Side-chain swaps in a minibinder against a Pseudarthrobacter NUDIX hydrolase

Target, a NUDIX hydrolase from Pseudarthrobacter (possibly one domain of the protein): MFSTIVDGERQFMLVKRTTKNALWPGQMQLPGGAMEPGETPLEAAQRETMEELAIPELGGGTVVGEVVYSHPSGWKYTNYAVELEEVPEHRVDGHEIVRASWYTAEEVLSIAQSIQMVPELAENIPAILALFERQ

Starting binder: LPNLTEEEYEFAKKKAKEVLEENGIKFEDLSEKYQIGAINIMYALGQYLLRRGPKSPYYKYFFR

Folding the sequences together gives this model.
Amino acid sequence: MFSTIVDGERQFMLVKRTTKNALWPGQMQLPGGAMEPGETPLEAAQRETMEELAIPELGGGTVVGEVVYSHPSGWKYTNYAVELEEVPEHRVDGHEIVRASWYTAEEVLSIAQSIQMVPELAENIPAILALFERQ
Amino acid sequence: LPNLTEEEYEFAKKKAKEVLEENGIKFEDLSEKYQIGAINIMYALGQYLLRRGPKSPYYKYFFR
């Protein structure tokens, strides 16, 4: 999850899935995807954010923590909390994701609570947001 | 999500604490905003999954 100060307030980037996807159509999520063979979780995050958003090297951000999600099938993947100094330029791929936008913490919590977010991510949203409050 | 029953509140709070603790975060260390948000999210997820029924793989994981 990317975070930075936007208009004097800490905001967080969410991406919207295409409504044409059979799994969680139109739901909000984080940038990312499955690891490829031989990738670390961080390398997968860097590649996926470049592919989906055209943001190289995690926007030059600092990883301030991580939340590991355990999928019901036994898979695990890592959500990185990434602090950015500036709002990066981005371009959505338009195939898997159709929009990227910045939201306040209150807006992120509201999106999760109203089930407009991938449920597995929504479960971990409070933990992920809390990583940015550790100073 | 104002009017939770006592049982619904206790389940949502317990679930929120479990998820946070799996990641080394104490529920009690969160701001009031994030504590309330965590409880409300767990309640909403629970209600959503109960309506969808126990056939979802995520249902079993969430209610583990």
């Amino acid at each position: 999850m990317f975070s930075t100060i936007v208009d004097g307030e800490r905001q967080f980037m969410l991406v919207k899935r295409t409504t044409k996807n059979a799994l969680w159509p139109g739901q909000m999520q984080l940038p990312g995807g499955a690891m490829e063979p031989g990738e670390t979780p961080l390398e997968a995050a860097q590649r996926e954010t470049m592919e989906e958003l055209a943001i190289p090297e995690l926007g030059g951000g600092t990883v301030v923590g991580e939340v590991v999600y355990s999928h019901p099938s036994g898979w695990k993947y890592t959500n990185y909390a990434v602090e950015l100094e500036e709002v990066p330029e981005h371009r959505v791929d338009g195939h898997e994701i159709v929009r990227a936008s910045w939201y306040t913490a209150e807006e992120v919590l509201s999106i999760a609570q109203s089930i407009q977010m991938v449920p597995e991510l929504a479960e971990n949203i409070p933990a992920i947001l809390a990583l940015f409050e550790r100073q | 999500l104002p009017n939770l029953t006592e049982e619904e509140y206790e389940f949502a709070k317990k679930k929120a604490k479990e998820v946070l603790e799996e990641n080394g975060i104490k529920f009690e260390d969160l701001s009031e905003k994030y504590q309330i948000g965590a409880i409300n999210i767990m309640y909403a997820l629970g209600q959503y999954l109960l309506r969808r029924g126990p056939k979802s793989p995520y249902y079993k994981y969430f209610f583990r």

All structures and outcomes here come from computer prediction, and none has been measured in the laboratory.

1. G37V/Y61L is predicted to be harmful relative to the starting binder, which remains the running best. In binder helix 2, Val37 packs against target Leu109, which the glycine only grazes. In helix 3, Leu61 keeps the tyrosine's contact with target Pro72 and adds His71. Binder Leu20 and Tyr34, however, lose target Pro126 and Ala105, respectively, so the local gains may come at the expense of the wider fit.

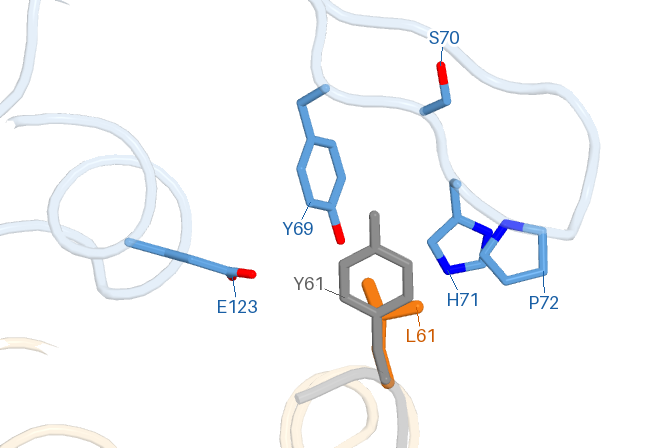
Y61L beside target His71, Pro72 and Glu123, with the old side chain in gray, the new one in orange and target residues in blue. Dashes in these pictures mark polar contacts in a single prediction; the description keeps to bonds found in a majority of the models.

2. The prediction for G37V/P57Y is also harmful. Tyr57, in binder helix 3, reaches target His71 and hydrogen-bonds to Glu120, whereas the proline only brushes Pro72. Val37 again meets target Leu109, and binder Tyr34 again loses Ala105. Valine may crowd a place where helix 2 lies close to the target, although neither mutant isolates it.

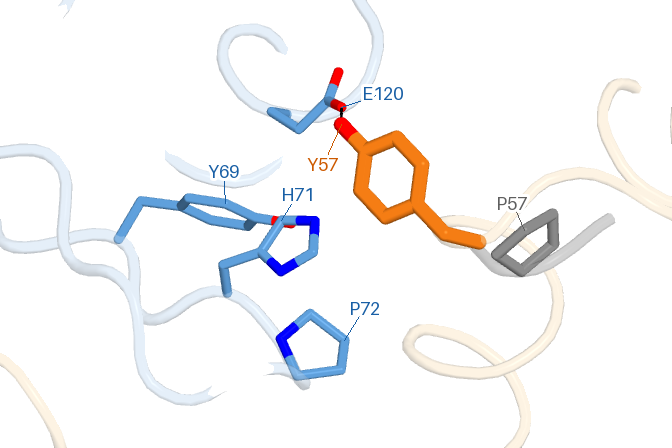
P57Y with target Tyr69, His71, Pro72 and Glu120.

3. Y34F/Y61I is predicted to be harmless, with no clear gain. Without the hydroxyl, the ring at binder position 34 in helix 2 still lies against target Ala105, Leu109, Leu129 and Glu133, giving up only Ala130. Ile61 takes over the contact with target Pro72. Most of the nonpolar packing survives, which may explain the neutral result.

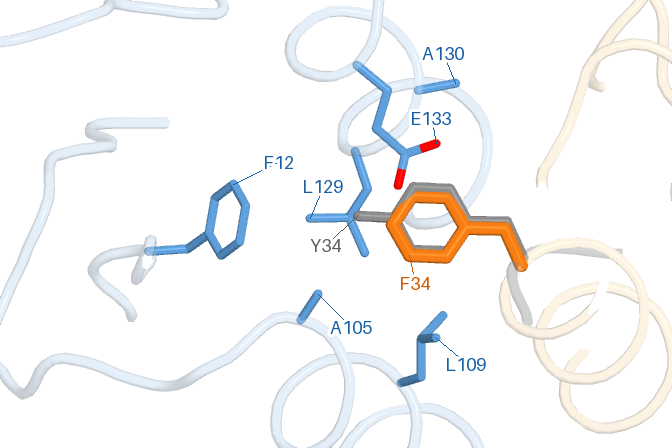
Y34F among target Ala105, Leu109, Leu129, Ala130 and Glu133.

4. Y58F/Y61R is predicted to be helpful and becomes the running best. In binder helix 3, Phe58 gives up the tyrosine's hydrogen bonds to target Glu123 and the Pro119 backbone, and packs against Pro119, Glu120 and Glu123. Arg61 trades contact with target Pro72 for a salt bridge to Glu123. The swaps may be complementary, with a nonpolar ring covering the start of this target helix while a positive side chain pairs with its carboxylate.

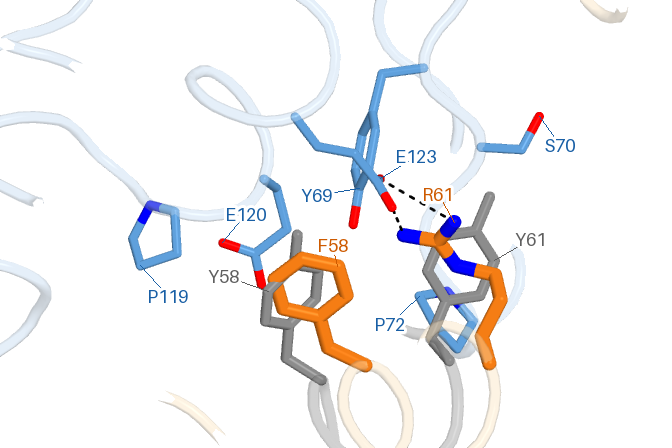
Y58F and Y61R near target Pro72, Pro119, Glu120 and Glu123.

5. N23Y/F58W comes out as harmful in the prediction. In binder helix 1, Asn23 rests on target Val67 and Ala127; Tyr23 instead contacts Val68, Tyr69 and Asn124 and hydrogen-bonds to Glu123. Trp58 keeps target Pro119 and Glu123 but loses Glu120. The binder shifts, and its Leu20 leaves target Pro126 and Ala127. The larger indole may fit poorly at position 58, but either swap could cause the movement.

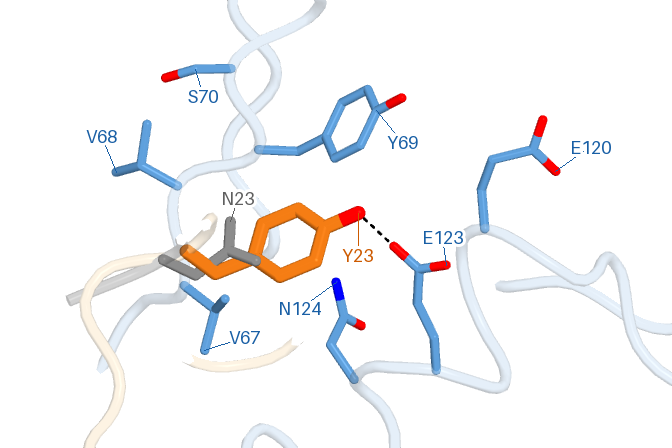
N23Y near target Val67, Val68, Tyr69, Glu123 and Asn124, with the old binder laid onto the new pose.

6. With E22K/N23Y, the predicted effect is helpful, and both swaps join Phe58 and Arg61 in the running best. This time binder Tyr23 stays on target Val67 and Ala127 and hydrogen-bonds to the Val68 backbone, plausibly bridging a target strand and helix. Nearby, binder Ile25 gains target Leu131. Lys22 only skims target Val68, where the glutamate has no lasting contact, but its charge may suit this acidic target. The two contributions cannot be separated here.

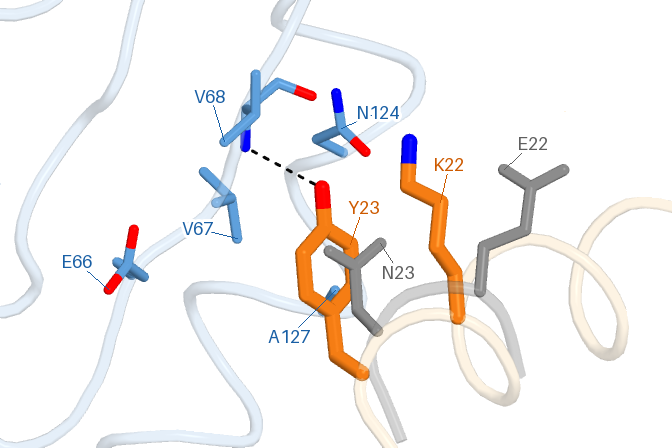
E22K and N23Y beside target Glu66, Val67, Val68, Asn124 and Ala127.

7. L30V/F58K is predicted to be very harmful. Binder Lys58 forms a salt bridge with target Glu120 but abandons the ring's packing on Pro119 and Glu123. Position 30, in a binder loop, makes only glancing contact with the target as either leucine or valine. The likelier cause is the lost aromatic surface, which a charge pair apparently cannot replace, though Val30 could also disturb the binder's own packing.

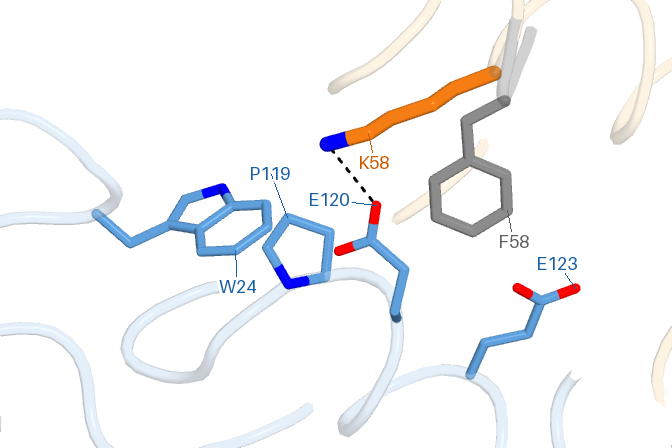
F58K with target Pro119, Glu120 and Glu123.

8. The prediction rates N40R/P57E as harmless, and the running best is unchanged. In binder helix 2, Arg40 lies against target Gln113 just as the asparagine does and finds no acidic partner. Glu57 has no persistent target contact, but the proline it replaces offers little to lose.

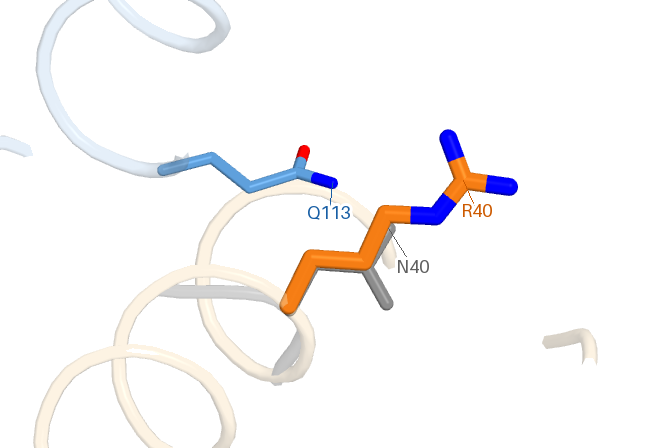
N40R beside target Gln113.

9. E21K/N40R is likewise predicted to be harmless, without benefit. Binder position 21, in helix 1, stays clear of the target with either charge, and Arg40 again contacts only target Gln113. Added positive charge alone does not appear to improve the design.

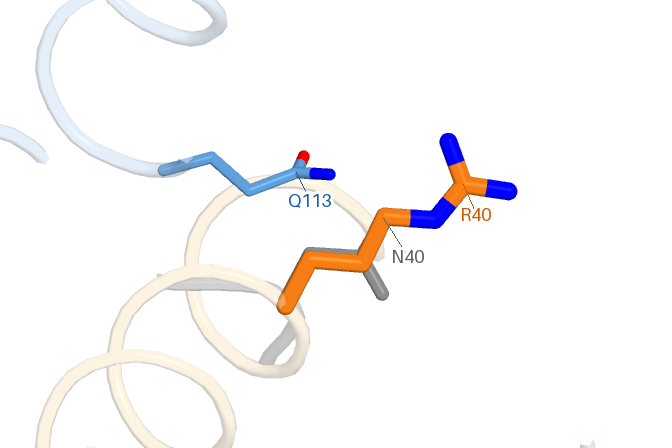
The N40R swap and target Gln113.

10. For I36K/N40R the predicted effect is neutral. Neither isoleucine nor lysine at position 36 of binder helix 2 engages the target steadily, and Arg40 preserves the contact with target Gln113. An essentially unaltered interface is consistent with the outcome.

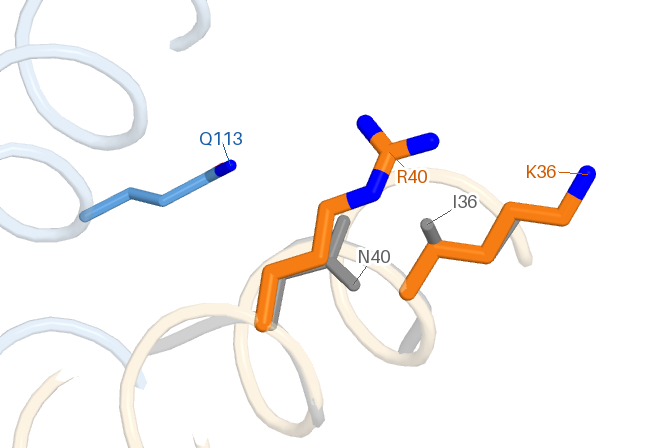
I36K and N40R, shown with target Gln113.

11. Y23N/F58Y, which restores two starting residues, is predicted to be strongly harmful. Binder Asn23 still touches target Val67 and Ala127 but lacks the hydrogen bond to the Val68 backbone, and binder Ile25 and Ile41 lose target Leu131 and Ile125, respectively. Tyr58 recovers its hydrogen bond to target Glu123 and adds contact with Pro72, evidently without compensating. At least one of Tyr23 and Phe58 therefore matters to the running best.

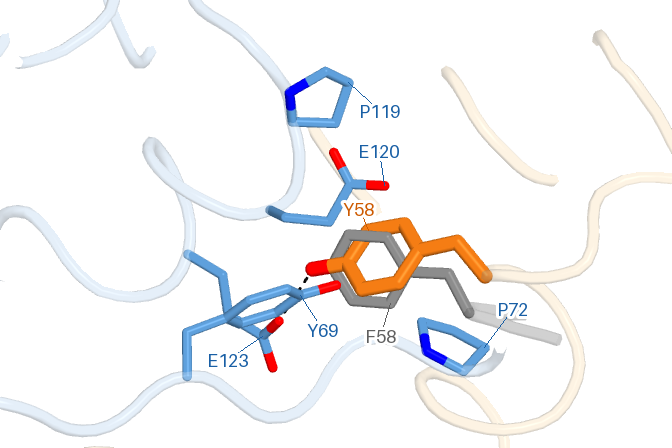
F58Y among target Pro72, Pro119, Glu120 and Glu123.

12. N40R/A44N is predicted to be harmless and is not carried forward. Both positions in binder helix 2 contact target Gln113 before and after the swaps. Asn44 adds a hydrogen bond to that residue's backbone, while binder Ile41 loses target Leu109. The new bond brings no net gain, perhaps because it merely replaces one with water.

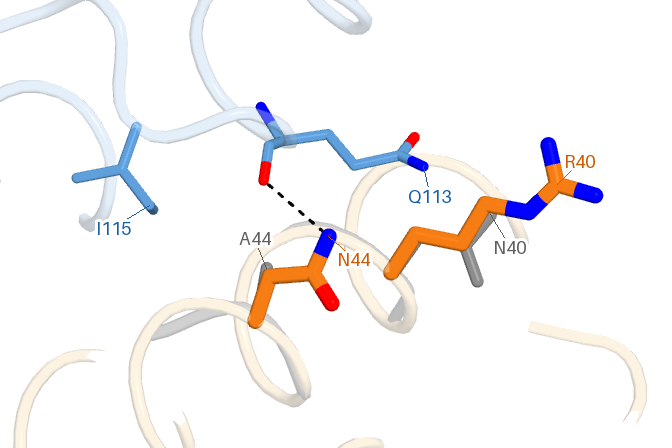
N40R and A44N near target Gln113 and Ile115.

13. A severely harmful effect is predicted for V19F/L45A. In the running best, Val19 of binder helix 1 rests on target Glu123, and Leu45 of helix 2 fits among Ile115, Pro119, Ala122 and Glu123. The mutant cannot be placed reliably on the target, so its contacts are unknown. Alanine would probably leave a gap in that largely nonpolar patch, and phenylalanine may be too bulky at 19; either could be responsible.

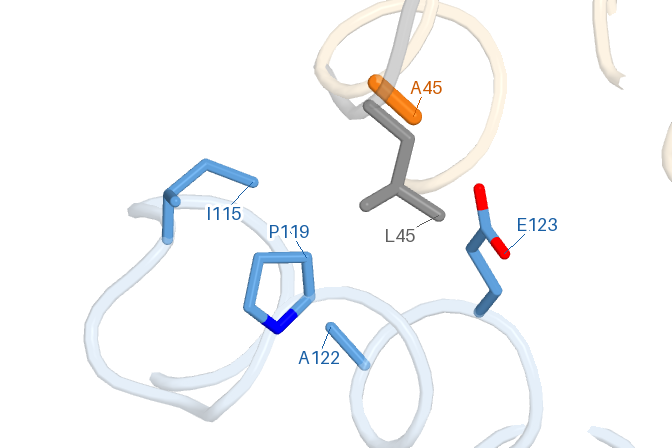
L45A with target Ile115, Pro119, Ala122 and Glu123.

14. L30F/R61M is also predicted to be very harmful. Binder Phe30 packs against target Pro126 and Ala130, going beyond the leucine's light touch. Uncharged Met61 loses the salt bridge to target Glu123 and settles on Pro72. Binder Lys15 pairs with that glutamate instead, but binder Ile25, Tyr34 and Ile41 each lose a nonpolar partner. Loss of the arginine is a plausible cause, as is displacement by the new ring.

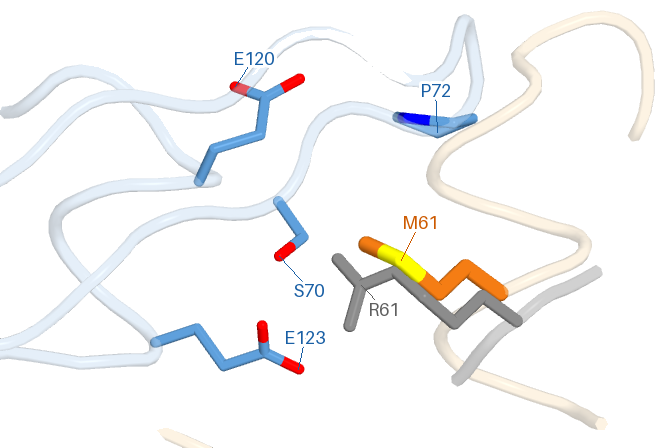
R61M near target Ser70, Pro72, Glu120 and Glu123.

15. N40R/F58Y is predicted to be harmful. Binder Arg40 stays on target Gln113, and since it appears in several neutral mutants, Tyr58 is the probable cause. The tyrosine keeps the phenylalanine's packing and adds hydrogen bonds to target Glu123 and the Pro119 backbone, so the contacts alone do not explain the loss. Its hydroxyl may be costly to bury, or may compete with binder Arg61 for the glutamate. The larger loss in mutant 11 suggests that Tyr23 makes its own contribution.

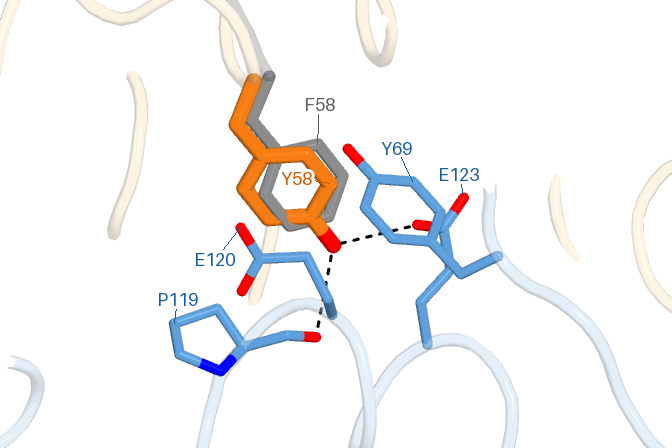
F58Y beside target Tyr69, Pro119, Glu120 and Glu123.

16. Y23H/R61K keeps a ring and a positive charge, and its predicted effect is harmful. Binder His23 remains on target Val67 and Ala127 but hydrogen-bonds to Asn124 in place of the Val68 backbone. Lys61 leaves target Glu123 for Pro72 and the Ser70 backbone. Neither substitute reproduces the original polar interaction, suggesting that reach and geometry matter as well as chemical class.

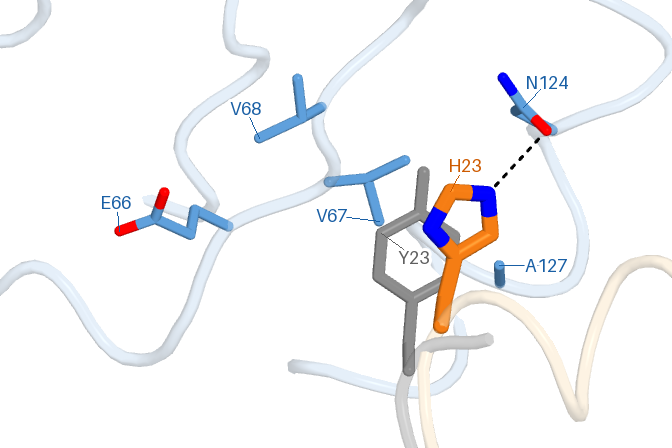
Y23H with target Val67, Val68, Asn124 and Ala127.

17. I25V/Y34F is predicted to be harmful. In the loop after binder helix 1, Ile25 spans target Ala127, Ala130 and Leu131, while the shorter valine reaches only Ala130. Phe34 retains all of the tyrosine's contacts and is tolerated in mutant 3, so the shortened side chain at 25 is the likelier cause.

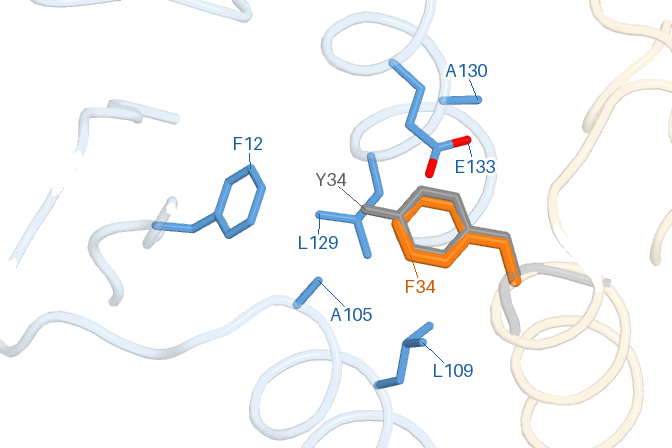
Y34F against target Ala105, Leu109, Leu129 and Glu133.

The best design overall is mutant 6, which carries E22K/N23Y/Y58F/Y61R. It has a confidently modelled interface and is predicted to be far better than the starting binder.

Final binder: LPNLTEEEYEFAKKKAKEVLEKYGIKFEDLSEKYQIGAINIMYALGQYLLRRGPKSPFYKRFFR

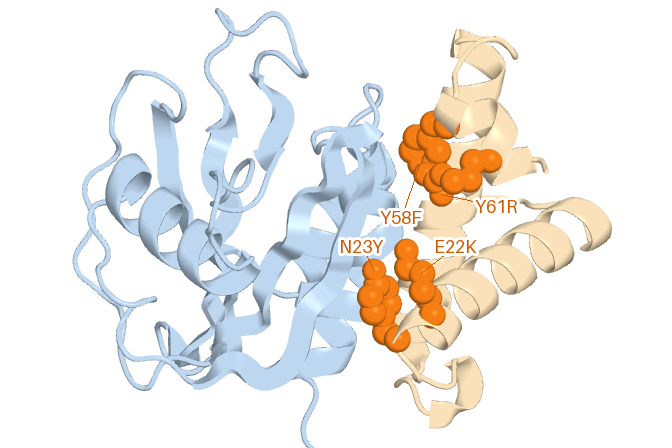
The final complex, with the target in pale blue, the binder in pale orange and the side chains that differ from the start as orange spheres.

The predictions favor a binder that covers the target's helical face, from Ala105 to Leu131, with closely fitted nonpolar side chains. Binder Leu20, Ala38 and Ile41 meet target Pro126, with Ile41 also reaching Leu109, Ala112 and Ile125. Binder Leu45 and Tyr48 cover target Ile115 and Pro119. Binder position 34 presents an aromatic ring to target Leu109 and Leu129, and position 25 appears to need isoleucine's reach to Leu131.

Around this core, the preferred binder has phenylalanine at 58 over target Pro119 and Glu120, arginine at 61 paired with target Glu123, and tyrosine at 23 lying on target Val67 and Ala127 and bonded to the Val68 backbone. Lys22 accompanies that tyrosine, with uncertain benefit. Binder positions 21, 36, 40, 44 and 57 accept the polar or charged residues tried, without gain.

Because the swaps come in pairs, the cautions about single positions are inferences. The predictions disfavor tyrosine, tryptophan or lysine at binder position 58, replacing Tyr23 or Arg61, shortening Ile25 or Leu45, adding bulk at 19 or 37, and either of the changes tried at Leu30. An extra hydrogen bond or salt bridge is not expected to help when it costs existing nonpolar packing.